Nanobody design against an Rrf2 family transcriptional regulator

A glutamate projecting from a helix stood out in this binding site, with leucine, isoleucine and phenylalanine side chains nearby. The target was an Rrf2 family transcriptional regulator from Bacillota, and the binder was a nanobody. All structures and binding outcomes here were predicted by a model, and none was measured.

Target sequence: MRLSTRGRYGLAAMIYLGKKYGDNPVSLNEISKATGLSNNYLEQLIRELKKQDLVISVRGVQGGYLLKKSPKEISVAEILECLEEFFGVTECSAVPGLCSREDTCPSRLIWTQMHDDMINSIKNVSLQDLISKEK

Starting nanobody: QVQLQESGGGLVQPGGSLRLSCAASGFTISKYYMSWVRQAPGEGREWVSTISGKLLIRYYADSVEGRFTIARDNVKNTLYLLMDSLKSDDTAVYYCARVKSGGSRYEFDYWGQGTQVTVSS

Predicted structure:
């Protein structure tokens, strides 16, 4: 199971902002240089992260972007929730037996289990955990 | 206008099962974190479970983990709580609540009226 390009790049941007947590706001150009991502692409990612209150913008000459809260308080799952889409066949197939339809294909059950396993693996990993592993 | 309407409560024996439903209108539930919160007689509100909007990330209070399952049907715009192995301690009014965008996971902007669950022999 691989994260989308959007998820991987969003995590990279958030790791950088997490490393700067407690410092001055970080400009878009600074994030772009640190991550290798274009300004246009970063604006799209940051727009989604702002909607979920993970990132805030600060106006003015010393403006830029900051994490809303400590990287210890932000989970990888929260970040991916902002940036990824559900990858199951349908919402109903992700929770077997919940829908009114009786179509239970074995391959759909496997995809549901794989989805749940992926989510469980990232649910308790914080952004700080990722920052701490980079040396 | 945002509305949340719970149903499916009732009286069950210990060890029994129930499925609670929360029909949502006025918004798309897959765009929000949605929660179940319960209130036992004479006690404060206790968070039970939360499901995320896109990835279906499920969170449970320690007291219910392994026994309760939160689920969602986006076509019906309905939140569910599947309760198994019910105990007397689970007796409460169960509320469906929408998590406030941009707030903490325990800040809610809309609530249903609640549905009573009673577990007794």

Residues are numbered sequentially along each chain, not by an antibody scheme. The glutamate was the target's E81, which hydrogen-bonded to the binder's CDR2 through the side chain of S52 and the backbone of G53, K54 and L55. The binder's L55 also rested against target L80, F86 and I119, its I57 lay on A77, I119 and K123, and its R58 formed a salt bridge with D116. Each variant was made from the best design so far, called the parent, and compared with it.

Y59F, in CDR2, ranked worse than the starting design. The tyrosine had leaned on the target's K123, and with phenylalanine the model could not place the binder reliably. Only a hydroxyl was removed, and it had made no hydrogen bond, so the contacts did not explain the loss.

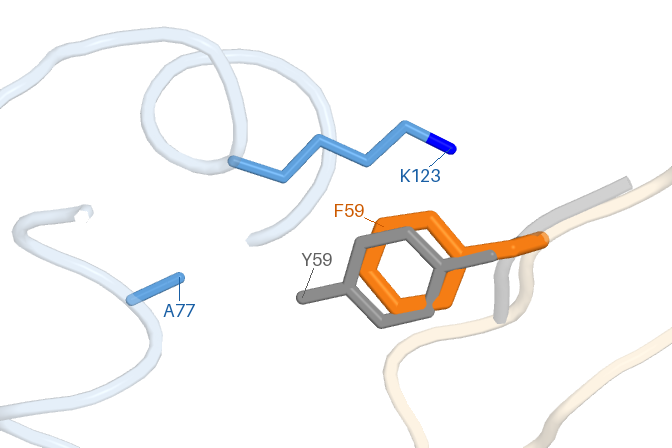
Y59F beside target A77 and K123, with the old side chain gray, the new one orange and target residues blue. Here and below, any dashes link polar atoms that lie close in one sampled model; the text goes by what most predictions agree on, which may be fewer bonds.

With G53S, also in CDR2, predicted binding was essentially unchanged. Serine kept the backbone hydrogen bond to target E81 and added one from its hydroxyl. The carboxylate already had several partners, so another may have offered little. The parent kept its glycine.

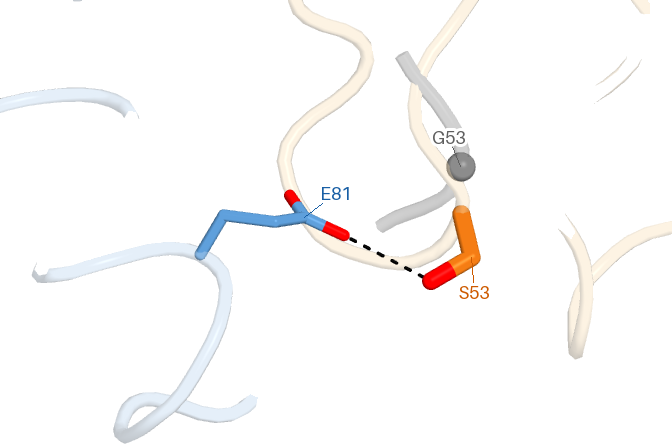
G53S next to target E81.

The CDR2 replacements K54Y and L56Y together made predicted binding much weaker. In the parent, K54 had lain along target E81 and L56 against target F86, but the variant had no dependable binding position. Two bulky rings may have crowded the loop around the glutamate, though neither could be blamed individually.

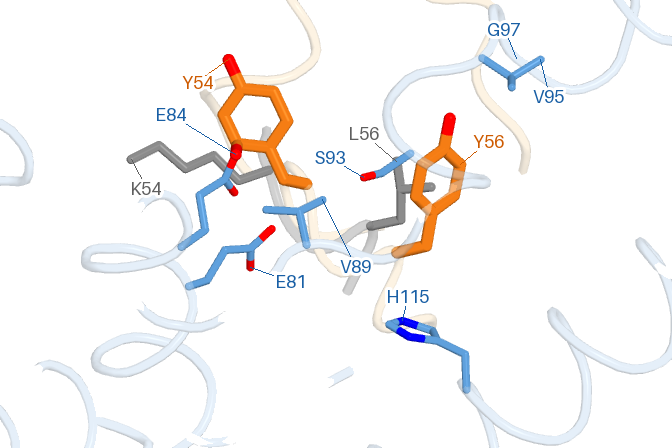
K54Y and L56Y among target residues including E81, E84, V89 and H115.

Combining K54L with L55Y in the same loop left the nanobody far less likely to bind, by the model. L55 had fitted against a hydrophobic patch while its backbone bonded to target E81 and H115. No convincing complex emerged. Tyrosine may have been too large for the patch, or the lysine's charge may have been missed on this acidic surface.

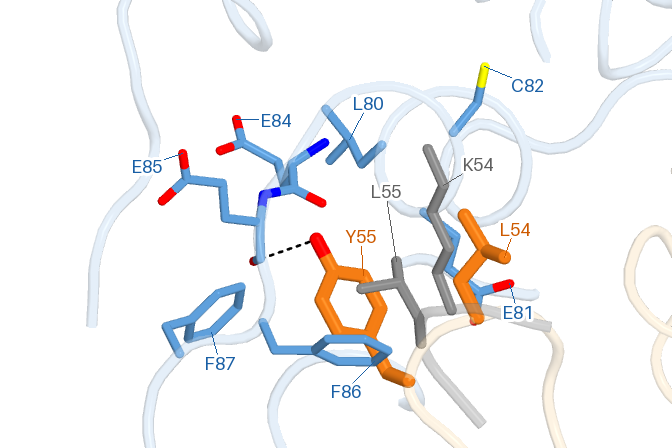
K54L and L55Y with target residues including L80, E81, E85 and F86.

Y33Q, in CDR1, reduced predicted binding. The ring had rested on target E81, and without it the binder's placement became uncertain. This parent may have needed support that the smaller, more flexible glutamine could not give.

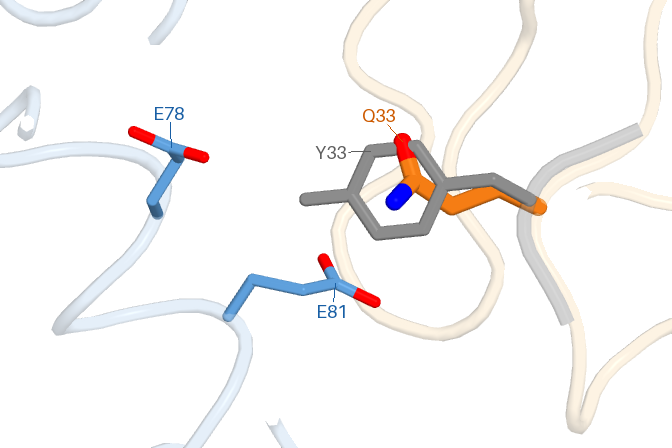
Y33Q near target E78 and E81.

G102V and R105P, both in CDR3, improved predicted binding, and this variant became the parent. G102 had only grazed target D53, and R105 target E78. Now V102 nestled against target Q52, L54 and E78, with backbone hydrogen bonds to Q52 and K69, and the backbone of P105 also bonded to K69. Valine adds nonpolar surface and both new residues restrict the backbone, which may have settled the loop. Elsewhere, the binder's Y59 gained a hydrogen bond to target S75, while its R58 lost the salt bridge to D116.

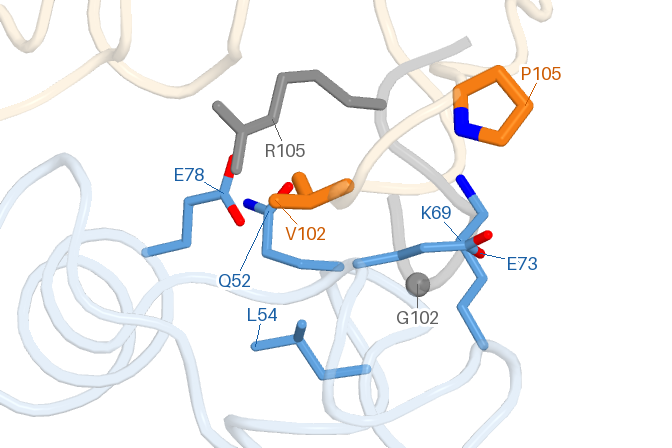
G102V and R105P near target Q52, L54, K69 and E78, with the old binder overlaid on the new pose.

The reversal V102G ranked far worse than the new parent. Stripped of the side chain that had met target Q52, L54 and E78, the binder found no clear position. Because P105 was still present, this showed that the proline could not sustain the gain without the valine.

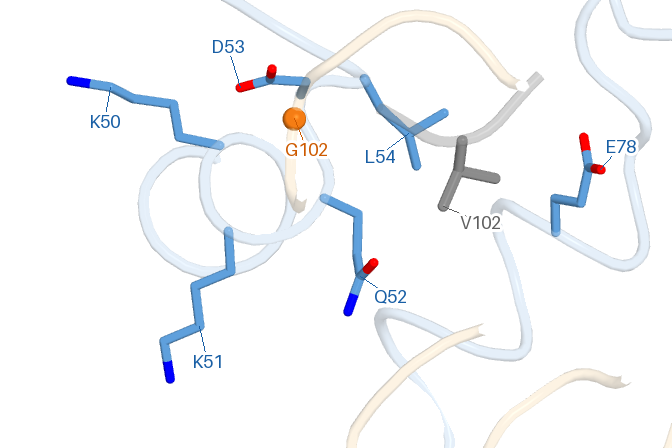
V102G overlaid on the parent's pose, near target Q52, D53, L54 and E78.

Predicted binding was much weaker with G53R and Y59K in CDR2. G53 had bonded through its backbone to target E81, and Y59 had hydrogen-bonded to target S75 and the backbone of K123. The variant could not be placed with confidence. Lysine would bring a positive charge beside K123, and arginine would add bulk where there had been no side chain, so either could have contributed.

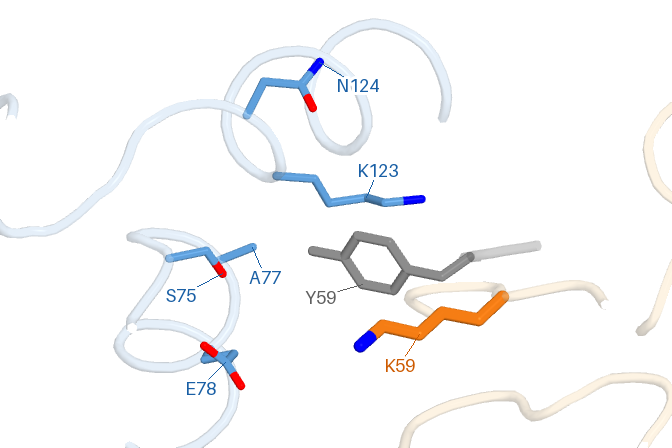
Y59K with target residues including S75, A77 and K123.

S52R in CDR2, paired with G103R in CDR3, also greatly reduced predicted binding. The serine had hydrogen-bonded to target E81 and the glycine's backbone to target K69, and the model gave no trustworthy arrangement for their replacements. Both small residues probably allowed a close approach that long side chains would obstruct.

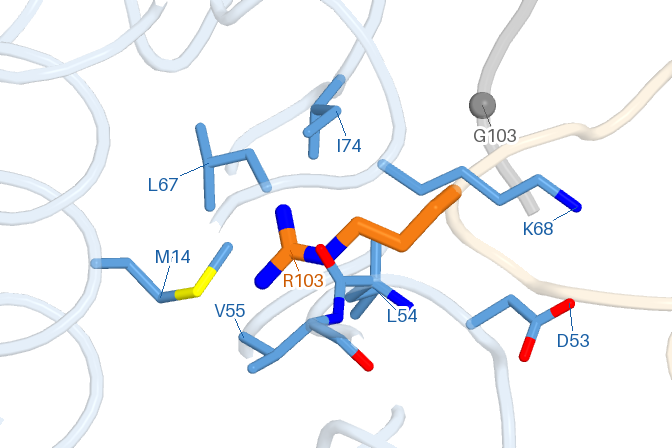
G103R from the double variant overlaid on the parent's pose, near target D53, L54, V55 and K68.

G103R alone ranked far worse as well, again without a reliable complex. This replacement was therefore enough to cause a large loss, which left the effect of S52R unknown. An arginine here may have lacked room, or been repelled by the target's K68 and K69.

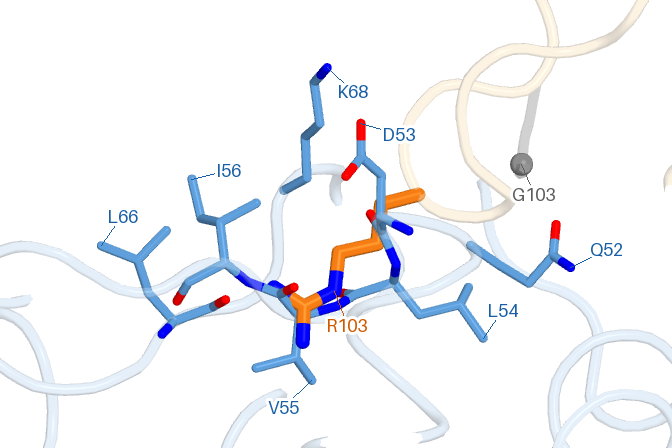
G103R alone overlaid on the parent's pose, near target Q52, D53, L54 and K68.

On its own, G53R made the nanobody less likely to bind, by the model. Arginine kept the backbone bond to target E81 and added a salt bridge to it. However, the binder shifted, and although it gained some contacts elsewhere, its K54 no longer lay against E81, nor its Y33 against target E78. The new charge pair apparently did not repay that rearrangement. The loss was milder than with Y59K included, suggesting that the lysine had done harm too.

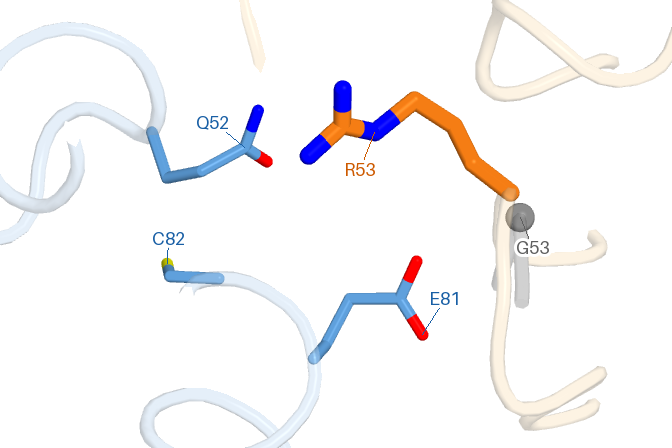
G53R beside target Q52, E81 and C82.

The variant carrying G53A in CDR2 and V102D in CDR3 had weaker predicted binding. Alanine preserved the backbone bond to target E81, but aspartate lost the valine's packing and hydrogen bonds and only brushed target K51. The contacts pointed to V102D, which put a carboxylate where valine had faced target L54 and the acidic E78, although the two replacements were not tested separately.

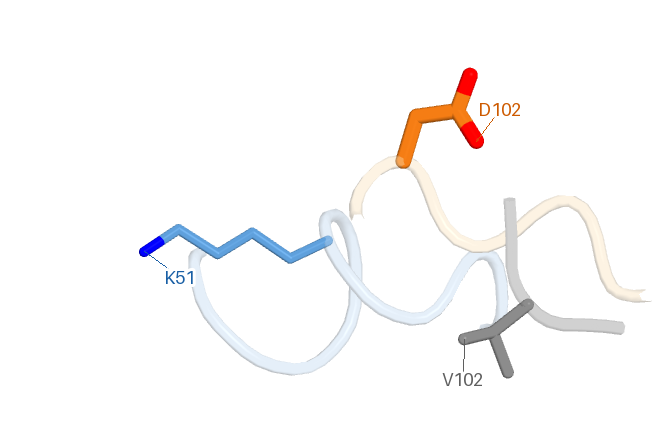
V102D near target K51, with the old binder overlaid on the new pose.

Y33Q, tried again in CDR1 with V102 and P105 in place, made predicted binding stronger and was carried forward. Tyrosine had lain against target E78 and E81, whereas glutamine hardly reached E81. The binder shifted, its S101 came to rest on target Q52, and its L55 traded target I119 for L80. With CDR3 providing a second anchor, removing the ring may have allowed a better overall fit. The same replacement had ranked worse in the starting design, so its value depended on the rest of the binder.

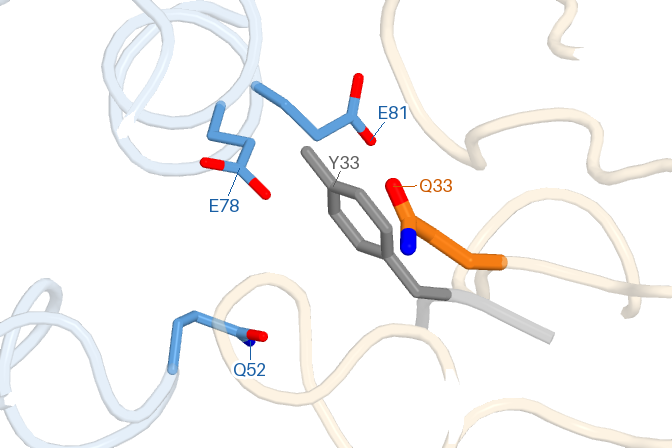
Y33Q with target Q52, E78 and E81.

R58K in CDR2 and P105R in CDR3 ranked about level with this parent and were not kept. Lysine reproduced the contacts that R58 made here, a salt bridge with target D116 and a backbone bond to K123. The proline by now only skimmed target K69 and E78, and the arginine replacing it formed a salt bridge with E78, for no net benefit. Unless opposing effects cancelled, both positions tolerated these exchanges.

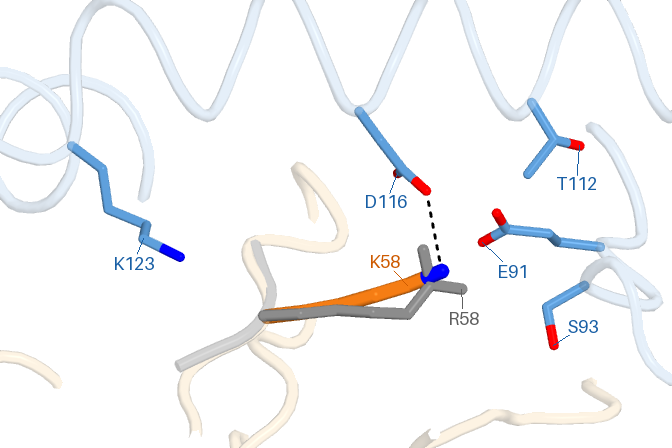
R58K with target residues including T112, D116 and K123.

With V102E and G103D in CDR3, predicted binding was sharply reduced. V102 had sat against target Q52, E78, E81 and C82, and the backbone of G103 had bonded to Q52 and K69. The model found no secure placement for the acidic pair. Repulsion from the target's D53, E78 and E81 was a plausible cause, as was crowding at the former glycine.

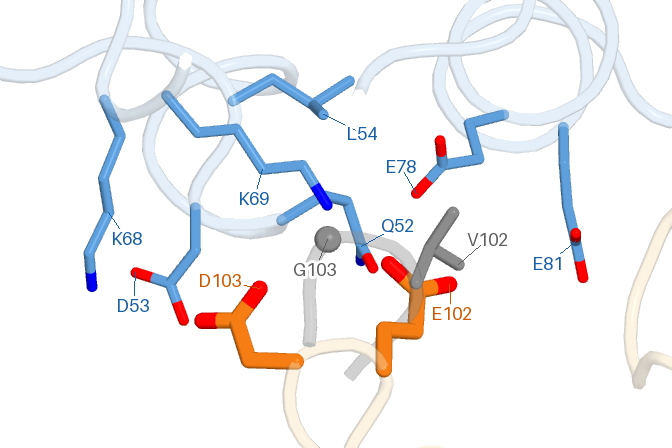
V102E and G103D near target Q52, D53, K69, E78 and E81.

The CDR2 pair R58D and Y59E ranked far worse than the parent. R58 had paired with target D116 and Y59 had lain against target K123, but the variant's position was unresolved. Aspartate would set like charges against each other, and glutamate would give up the ring's flat surface. Any attraction to K123 apparently failed to compensate.

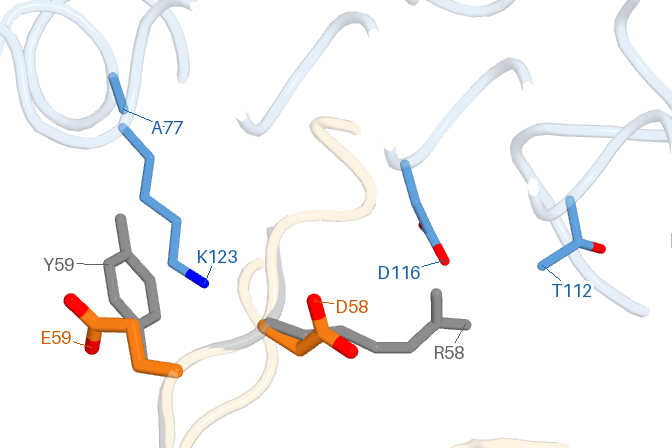
R58D and Y59E overlaid on the parent's pose, near target A77, T112, D116 and K123.

The best design overall carried Y33Q, G102V and R105P. It ranked far better than the starting nanobody, and its interface was predicted with moderate confidence.

Final sequence: QVQLQESGGGLVQPGGSLRLSCAASGFTISKYQMSWVRQAPGEGREWVSTISGKLLIRYYADSVEGRFTIARDNVKNTLYLLMDSLKSDDTAVYYCARVKSVGSPYEFDYWGQGTQVTVSS

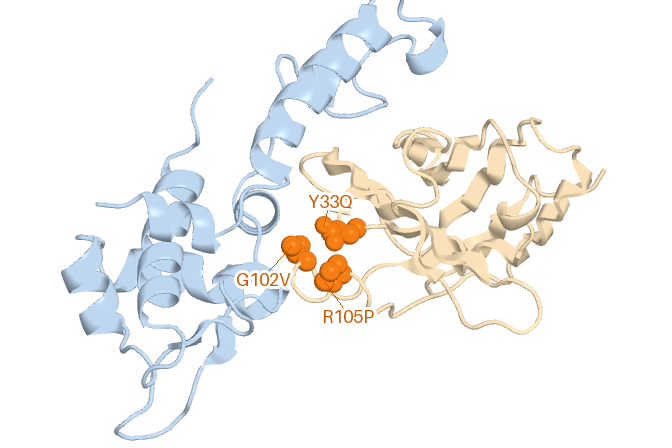
The final complex, with the target pale blue, the binder pale orange and the side chains from Y33Q, G102V and R105P as orange spheres.

The predictions favored a binder that held this target with both CDR2 and CDR3. In CDR2, that meant S52 and the backbone of positions 53 to 55 bonding to target E81, a small residue at 53, and K54 pairing with target E85. The aliphatic L55 covered target L80, F86 and F87, and I57 covered A77 and I119. Arginine or lysine at 58 suited target D116, and tyrosine at 59 suited K123. In CDR3, the model favored a compact hydrophobic valine at 102 against target Q52, E78 and C82, followed by a glycine whose backbone could reach Q52 and K69. Binder position 105 appeared more permissive, and glutamine at 33 helped only once CDR3 was engaged. The predictions disfavored arginine at binder positions 53 and 103, glycine at 102 and phenylalanine at 59, along with the combinations that put tyrosine at 54 to 56 or acidic residues at 58, 59, 102 and 103.